# Shaping a minibinder against Leeia dihydroneopterin aldolase

A tyrosine marks this site on dihydroneopterin aldolase from Leeia. It sits on a helix, followed a turn later by a glycine and then an alanine, with charged residues on either side. The binder was a 70-residue miniprotein with two helices joined by a loop.

Target sequence: MRKLFFRNLRLMASIGFYQHERLRRQTVHINLEVELDDQRLPADDVQYSLDYDYLRDGVVALVKSRHFNLQESLVESIVDLCFTRPEVHAVCVSSAKLEAYSDVEAVGVEIRTSRAEWQGGA

Starting binder: RRSRRSLERLLRRLREDLALFERILAQLKRKAANDGGNDEEEPESIEEVAEFVAQWRRRIRAVEAELAAQ

Folding the sequences together gives this model.
Amino acid sequence: MRKLFFRNLRLMASIGFYQHERLRRQTVHINLEVELDDQRLPADDVQYSLDYDYLRDGVVALVKSRHFNLQESLVESIVDLCFTRPEVHAVCVSSAKLEAYSDVEAVGVEIRTSRAEWQGGA
Amino acid sequence: RRSRRSLERLLRRLREDLALFERILAQLKRKAANDGGNDEEEPESIEEVAEFVAQWRRRIRAVEAELAAQ
Repeated sequence: MRKLFFRNLRLMASIGFYQHERLRRQTVHINLEVELDDQRLPADDVQYSLDYDYLRDGVVALVKSRHFNLQESLVESIVDLCFTRPEVHAVCVSSAKLEAYSDVEAVGVEIRTSRAEWQGGA
Repeated sequence: RRSRRSLERLLRRLREDLALFERILAQLKRKAANDGGNDEEEPESIEEVAEFVAQWRRRIRAVEAELAAQ
């Protein structure tokens, strides 16, 4: 079993319920882990570079695509993105606002789910 | 050397990926046309997602060329 991960992917997101959050993008950290199906890979194949690029570029594109009222909605979209890769068996995805409170380092949402749970709507 | 079946699977995946980026780019362009340029980060977002589209199109062309060489 292999994991692909991004740690603290830093993005400027239009996210949050309040009016000031609609008017100005804020810093978020995206954390992403996916568990992959294949224990043995075709040797030195560019496919693995494409998987990193797809997930990173897909997350960037999703964050830029619209305003998200809830971090849960953004995280769910990223979960769906990950599961477009059939080799992904499970994911752990989080989004954290870094600027929400002066006395809190970060506040966010994390979703951990398997493909079976995702398909079943659980 | 990758097999024909493997390349065809990759090509299908890349085309699905491209469709995602094209949809988001279209959404961004429609928003920009409606906003009249009020969001100063919007041009940079459009440019970045357009580069994702261009990148995936290049990957698709490369796989098509490899298939044609089979």

All structures were predicted, and each effect came from comparing computed interfaces rather than from measurement. Every step was built on the best design so far and judged against it. Substitutions always refer to the binder.

## Around the target's Tyr54

Step 1, p.Arg13Tyr + p.Phe21Gly + p.Asp39Gln, scored far below the starting design. The binder's Arg13 had formed salt bridges with target Asp51 and Glu87, Asp39 had paired with Arg25, and Phe21 had covered Tyr54, Asp57, Gly58 and Ala61. Both charges and the phenylalanine ring went at once, and no reliable pose emerged.

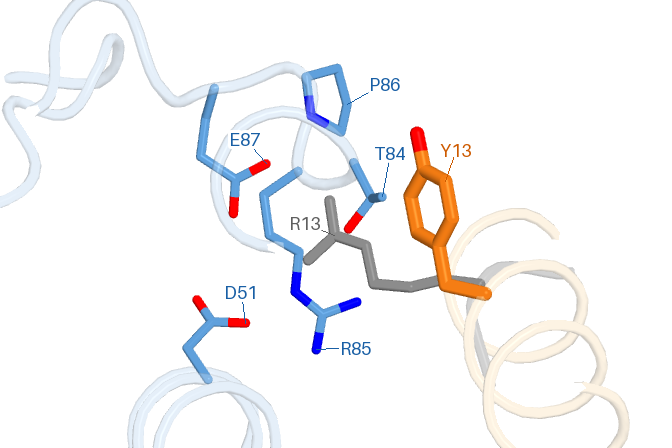
p.Arg13Tyr overlaid on the earlier pose near Asp51, Arg85 and Glu87, with old side chains gray, new ones orange and target residues blue. The close-ups each come from a single predicted structure, whose polar contacts are dashed; the description keeps to bonds found in a majority of the models.

Step 2, p.Asp17Ile + p.Ile24Met + p.Trp56Lys, was strongly disfavored. Asp17 had touched the target's Tyr54 and paired with Arg85, Ile24 had met Ala61 and Ser65, and Trp56 had spanned Asp53, Tyr54 and Asp57. The variant's placement was uncertain, but losing a salt bridge and a broad ring could both have hurt.

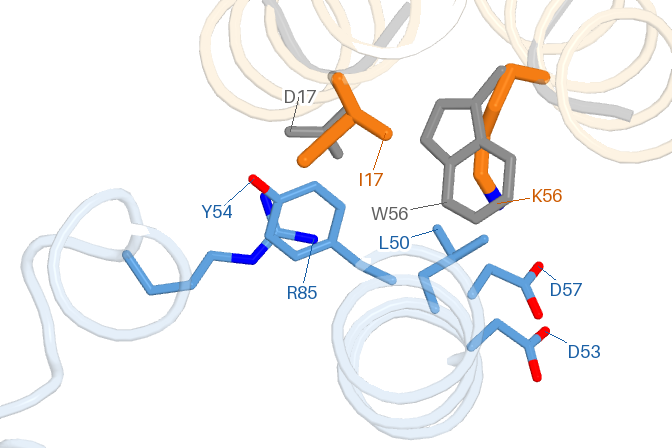
p.Asp17Ile and p.Trp56Lys overlaid on the earlier pose beside Asp53, Tyr54, Asp57 and Arg85.

In step 3, p.Glu41Gln + p.Trp56Tyr was predicted to destabilize the complex. Gln41 still lay against the target's Arg25 but lacked the salt bridge, while Tyr56 only grazed the residues tryptophan had covered. Either the missing charge or the smaller ring might explain it.

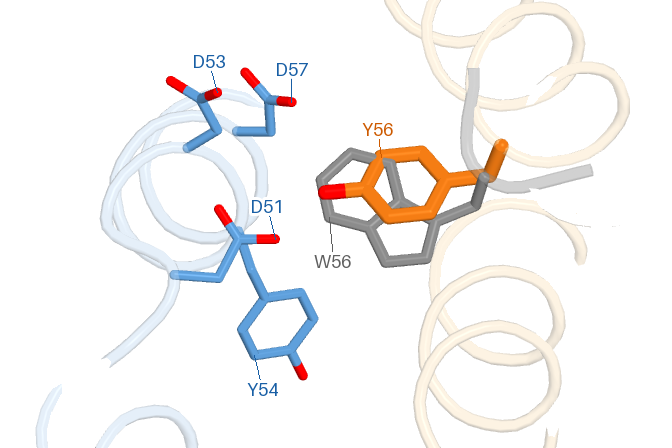
p.Trp56Tyr beside Asp53, Tyr54 and Asp57.

Step 4, p.Ile24Ala + p.Glu41Gln + p.Arg59Lys, was predicted to be very damaging. Arg59, on the second helix, had rested on the target's Leu50 and paired with Asp53. Lysine keeps that charge but lacks the flat guanidinium group. With the other side chains also changed and no dependable pose, the cause stayed open.

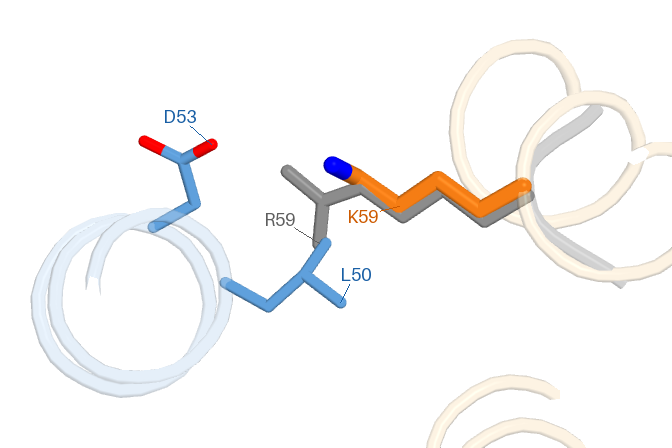
p.Arg59Lys overlaid on the earlier pose near Leu50 and Asp53.

The calculation heavily disfavored step 5, p.Phe21Tyr + p.Leu28Val + p.Glu41Trp, which could not be placed with confidence. It added a hydroxyl to the ring over the target's Gly58, shortened the side chain against Ser65, and swapped an acidic partner of Arg25 for a bulky neutral one.

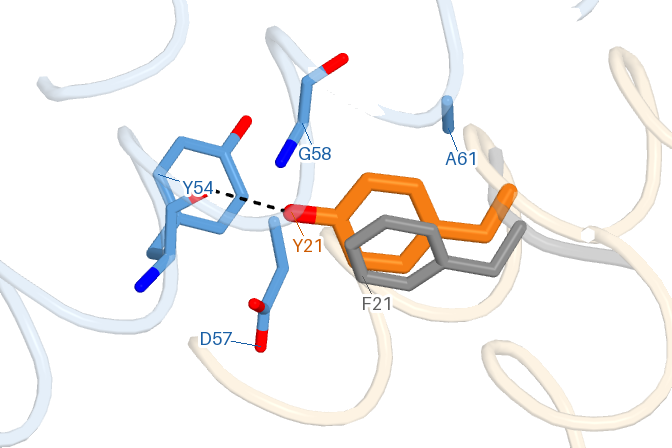
p.Phe21Tyr with Tyr54, Asp57, Gly58 and Ala61.

Step 6, p.Arg13Ile + p.Glu42Ala + p.Arg59Phe, scored far below the best design so far and gave no trustworthy arrangement. Glu42 had made no steady contact, so the likelier cost was losing the arginines that paired with the target's Asp51, Glu87 and Asp53.

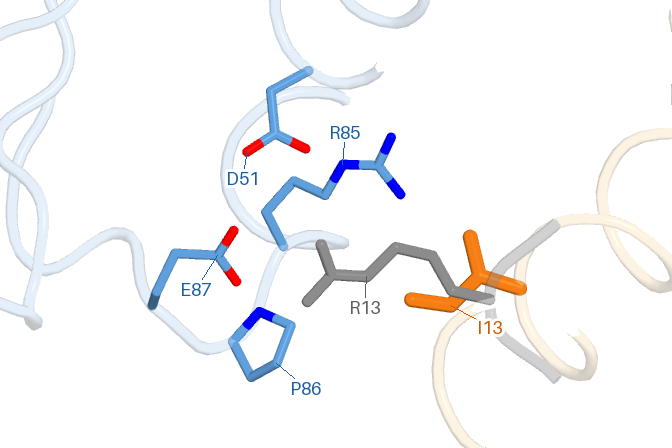
p.Arg13Ile overlaid on the earlier pose near Asp51, Arg85 and Glu87.

Step 7, p.Leu20Tyr + p.Phe21Ile + p.Trp56Tyr, was predicted to destabilize the complex severely. All the original side chains had leaned on the target's Tyr54. Reshaping them together may have spoiled that hydrophobic cluster, though the pose was too uncertain to tell.

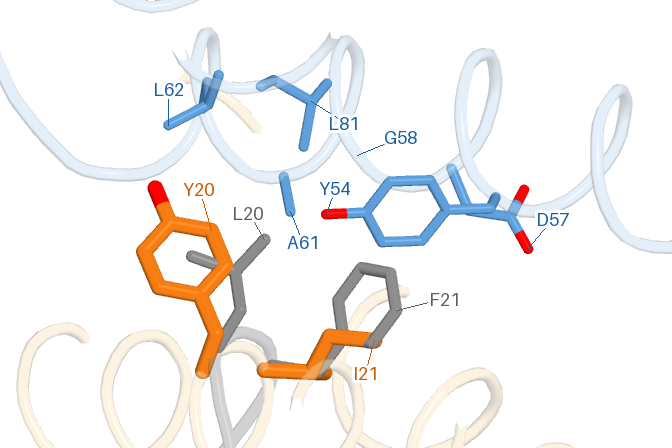
p.Phe21Ile and p.Leu20Tyr overlaid on the earlier pose near Tyr54, Gly58, Ala61 and Leu81.

## Along the helix toward Lys64 and Ser65

Step 8, p.Phe21His + p.Gln27Glu + p.Ser45Asn, was strongly disfavored, with no credible pose. Gln27 had only brushed the target's Ser65, and Ser45 had sat against Lys64. Histidine is smaller and more polar than phenylalanine, plausibly a poor cover for Gly58 and Ala61.

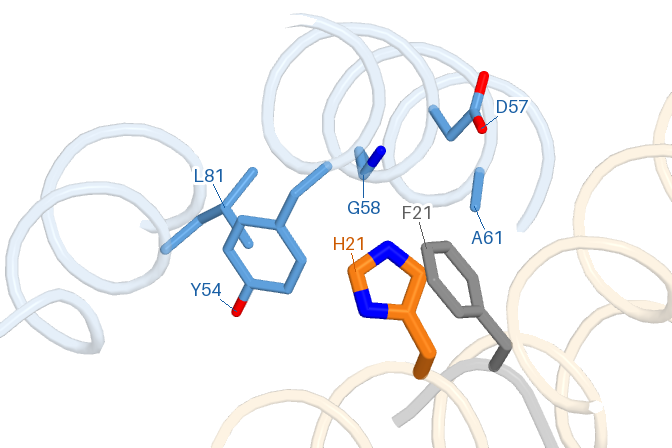
p.Phe21His among Tyr54, Asp57, Gly58 and Ala61.

In step 9, p.Arg2Lys + p.Leu28Gln scored far lower, and the binder's placement was unresolved. Arg2, near the N-terminus, had scarcely reached the target's Asp45 and Val46, while Leu28 had rested on Ser65. A polar residue might suit position 28 poorly, but these modest contacts hardly explain so large a drop.

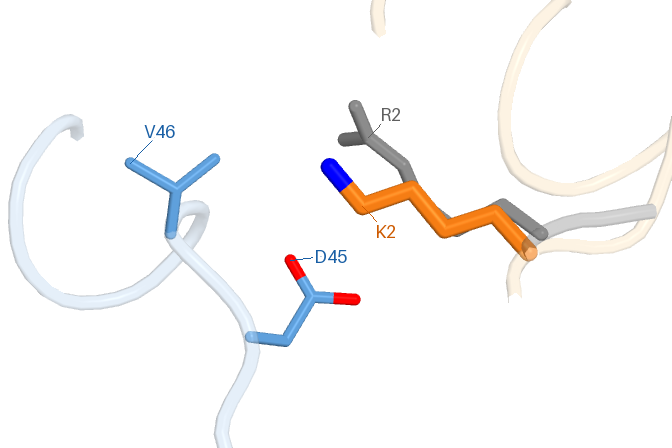
p.Arg2Lys overlaid on the earlier pose near Asp45 and Val46.

Step 10, p.Ile24Ala + p.Lys31Leu + p.Gln55Lys, was predicted to stabilize the complex and became the best design so far. Ala24 kept the target's Ala61 but gave up Ser65, and Leu31 made light contact around Arg25 and Lys64 to Arg66. Lys55 formed a salt bridge with Asp57, which glutamine had only skimmed, while Arg59 stopped packing against Asp53. The new charge pair may have helped. Ala24 had also appeared in step 4, so it evidently could work in different company.

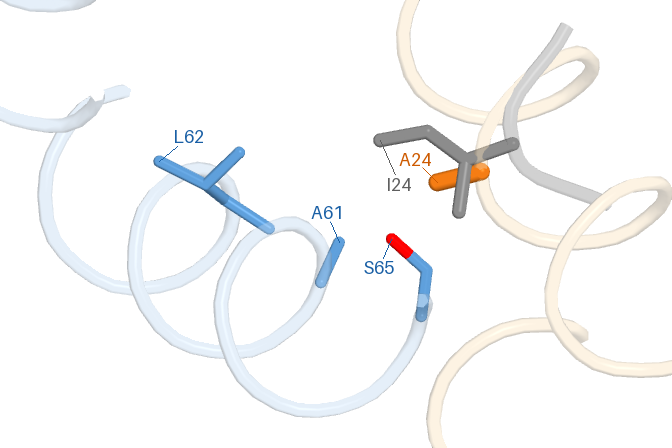
p.Ile24Ala facing Ala61, Leu62 and Ser65.

Step 11, p.Leu28Val + p.Asp35Gln, scored above that design and was carried forward. Val28 reached the target's Lys64 as well as Ser65, although Ala24 lost its contact with Ala61. Position 35 had no steady partner before or after. Valine may have fitted more snugly, or removing an acid may have helped indirectly.

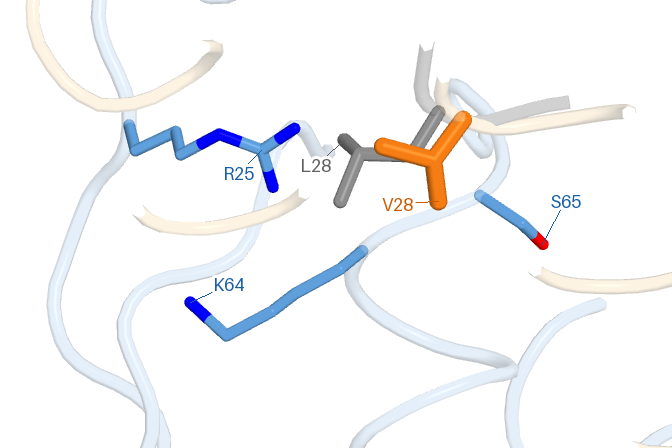
p.Leu28Val near Arg25, Lys64 and Ser65.

## The charged rim and the surface around Gly58

Step 12, p.Arg13Glu + p.Arg59Leu, was predicted to be highly damaging and left no convincing pose. It put an acid where arginine had paired with the target's Asp51 and Glu87, and removed a positive partner of Asp53. As in step 6, this acidic edge seemed to need basic side chains.

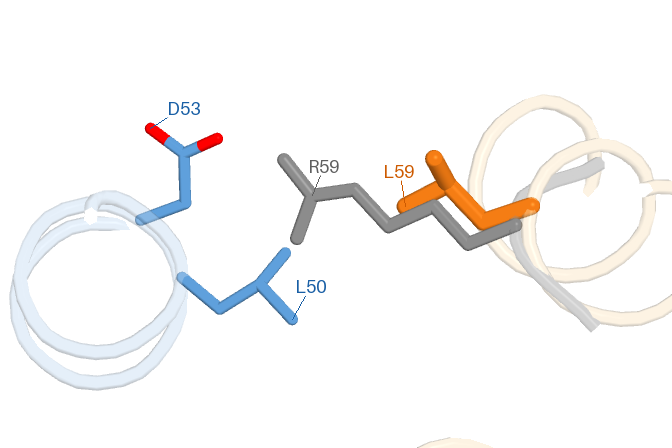
p.Arg59Leu overlaid on the earlier pose near Leu50 and Asp53.

The calculation favored step 13, p.Leu20Phe + p.Gln27Gly + p.Glu42Asp, making it the best design so far. Leu20 had touched the target's Tyr54, whereas Phe20 lay on Gly58 and Leu81. Glycine has no side chain, so it leaves room for a flat ring, a plausible source of the gain. Gly27 largely withdrew from Ser65, and Asp42 kept a salt bridge to Arg25 that Glu42 had by then formed. Elsewhere, Ala24 regained Ala61, Val28 left Ser65, and Gln35 and Asp39 hydrogen-bonded to the backbone of Arg22 and Arg25, respectively.

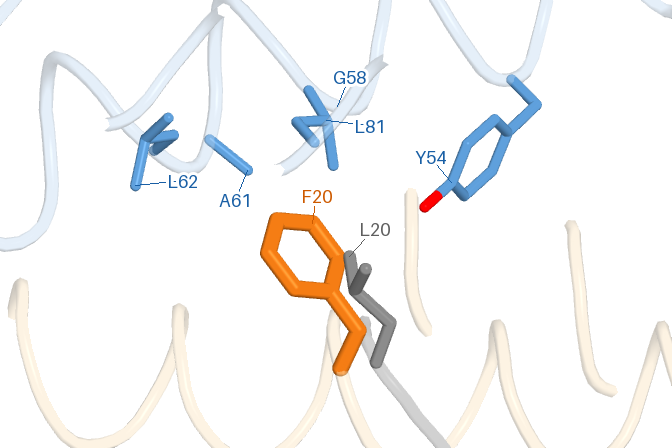
p.Leu20Phe among Tyr54, Gly58, Ala61 and Leu81.

Step 14, p.Arg13Met + p.Phe21Tyr + p.Phe52Leu, was disfavored. Met13 still touched the target's Arg85, without arginine's like charge, but lost the salt bridge to Glu87. Tyr21 hydrogen-bonded to the Gly58 backbone yet left Tyr54, and Leu52 kept Asp57 but not Val60 or Ala61. Phe20 also shifted from Leu81 to Ala61. The new hydrogen bond apparently could not offset these losses.

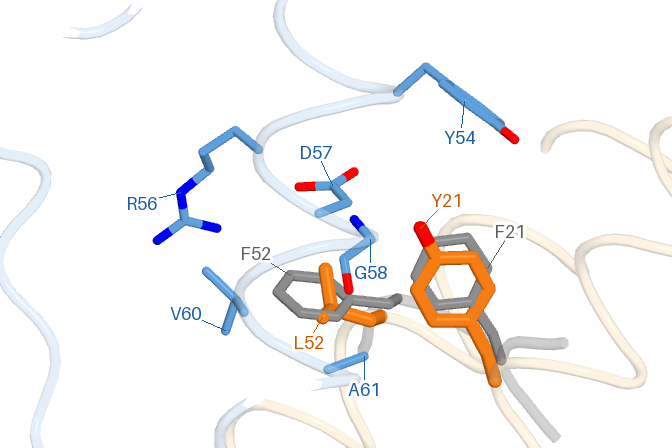
p.Phe21Tyr and p.Phe52Leu along Tyr54, Asp57, Gly58, Val60 and Ala61.

## Arg25, Lys64 and the central helix

Step 15, p.Glu41Gln + p.Ser45Asp, was predicted to be tolerated, scoring about the same, and was not kept. Asp45 replaced serine's hydrogen bond to the target's Lys64 with salt bridges to Lys64 and Arg25. Gln41 stayed on Arg25 but lost Met12. These changes may have cancelled, and exposed salt bridges often add little.

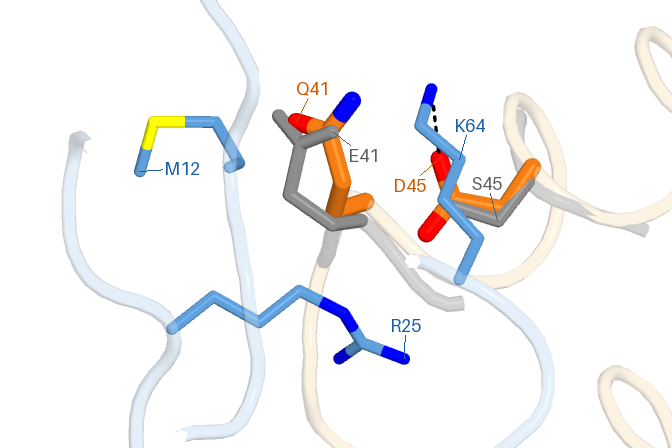
p.Ser45Asp and p.Glu41Gln near Met12, Arg25 and Lys64.

Step 16, p.Asp17Met + p.Asp42Gln + p.Phe52His, scored far below the best design so far. Met17 kept the target's Tyr54 but could not pair with Arg85, Gln42 lost the salt bridge to Arg25, and His52 no longer reached Ala61. Ser45's hydrogen bond to Lys64 and Trp56's contact with Asp57 also disappeared, suggesting that both rim and center had loosened.

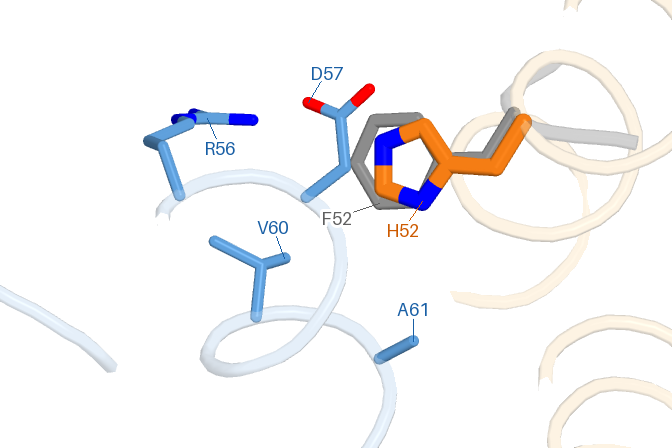
p.Phe52His beside Asp57, Val60 and Ala61.

In step 17, p.Arg13Phe + p.Ala24Leu + p.Val28Ile was predicted to destabilize the complex greatly. It removed the charge paired with the target's Glu87 and enlarged the side chains facing Ala61 and Lys64. Crowding was possible, but without a reliable pose it remained a guess.

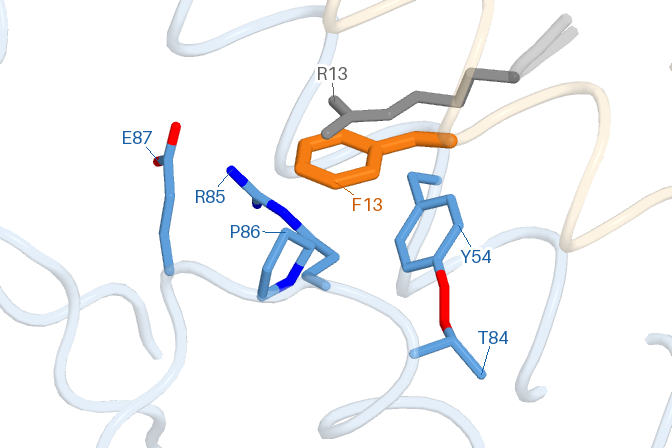
p.Arg13Phe overlaid on the earlier pose near Tyr54, Arg85 and Glu87.

Step 18, p.Arg2Tyr + p.Phe21Tyr + p.Glu48Ser, was heavily disfavored. Tyr2 kept the target's Gln47 and added a hydrogen bond to Asp45. Tyr21 hydrogen-bonded to the backbone of Tyr54 and Gly58 but again stopped packing against Tyr54. Ser48 lost glutamate's salt bridges to Arg56 and Lys64. The lost packing and charge pairs probably outweighed the added hydrogen bonds.

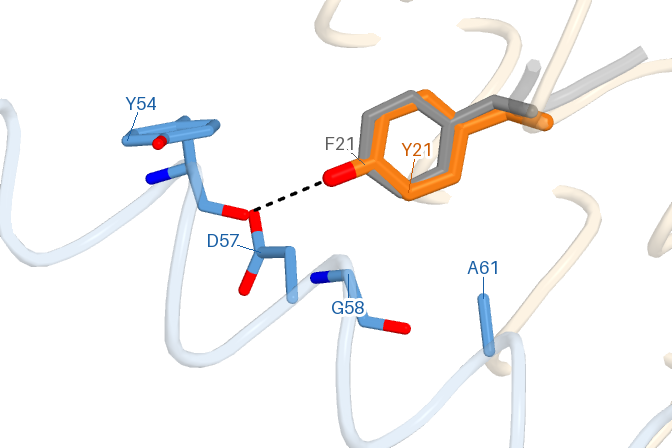
p.Phe21Tyr against Tyr54, Asp57, Gly58 and Ala61.

Step 19, p.Phe20Gly + p.Asp39Glu + p.Ser45Thr, was predicted to be damaging. Gly20 left the target's Gly58 and Leu81 without the ring, Glu39 lost its hold on Arg24 and Arg25, and Thr45 touched Lys64 without hydrogen bonding. Glu41 and Asp42 also lost their interactions with Arg25, hinting that this region depends on geometry as well as charge.

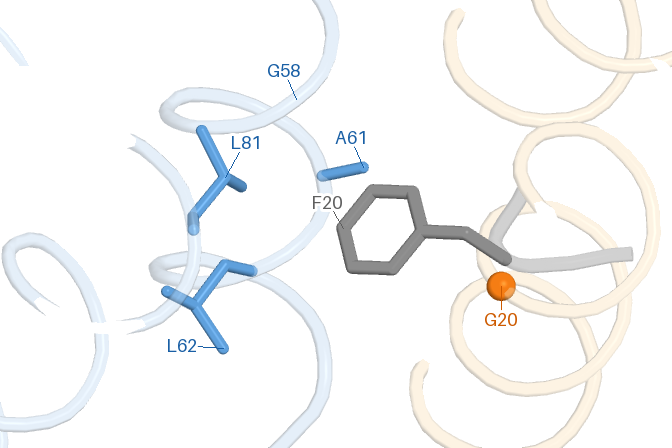
p.Phe20Gly near Gly58, Ala61, Leu62 and Leu81.

## What this target wants

The overall best design came from step 13 and included the substitutions from steps 10 and 11. It scored far above the start, with a confidently predicted interface.

Final binder: RRSRRSLERLLRRLREDLAFFERALAGVKRLAANQGGNDEEDPESIEEVAEFVAKWRRRIRAVEAELAAQ

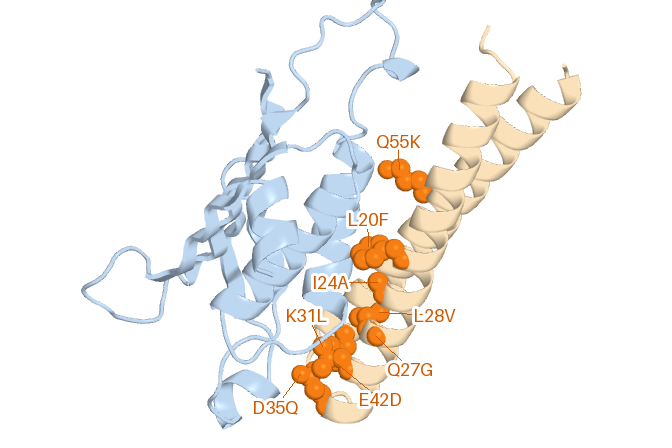
The final complex, with the target pale blue, the binder pale orange and side chains that differ from the start as orange spheres.

Every step combined substitutions, so preferences at single positions are inferences. The predictions favor an aromatic center on the binder: Phe20 over the target's Gly58 and Leu81, Phe21 across Tyr54 to Ala61, Phe52 on Asp57, Val60 and Ala61, and Trp56 over Asp53, Tyr54 and Asp57. Beside these, compact Ala24 and Val28 suited the surface at Ala61 and Lys64.

Around that center, they favor complementary charges. The binder's Arg13 meets the target's Glu87, while Lys55 and Arg59 face Asp51, Asp53 and Asp57. Asp17 pairs with Arg85, Asp42 with Arg25, and Glu48 with Arg56 and Lys64, while Asp39 holds the backbone of Arg25.

The predictions argue against shrinking the central rings, making them more polar, or stripping the paired charges from the rim. Every variant that replaced Arg13, Phe21, Trp56 or Arg59 scored lower, even when it brought new hydrogen bonds.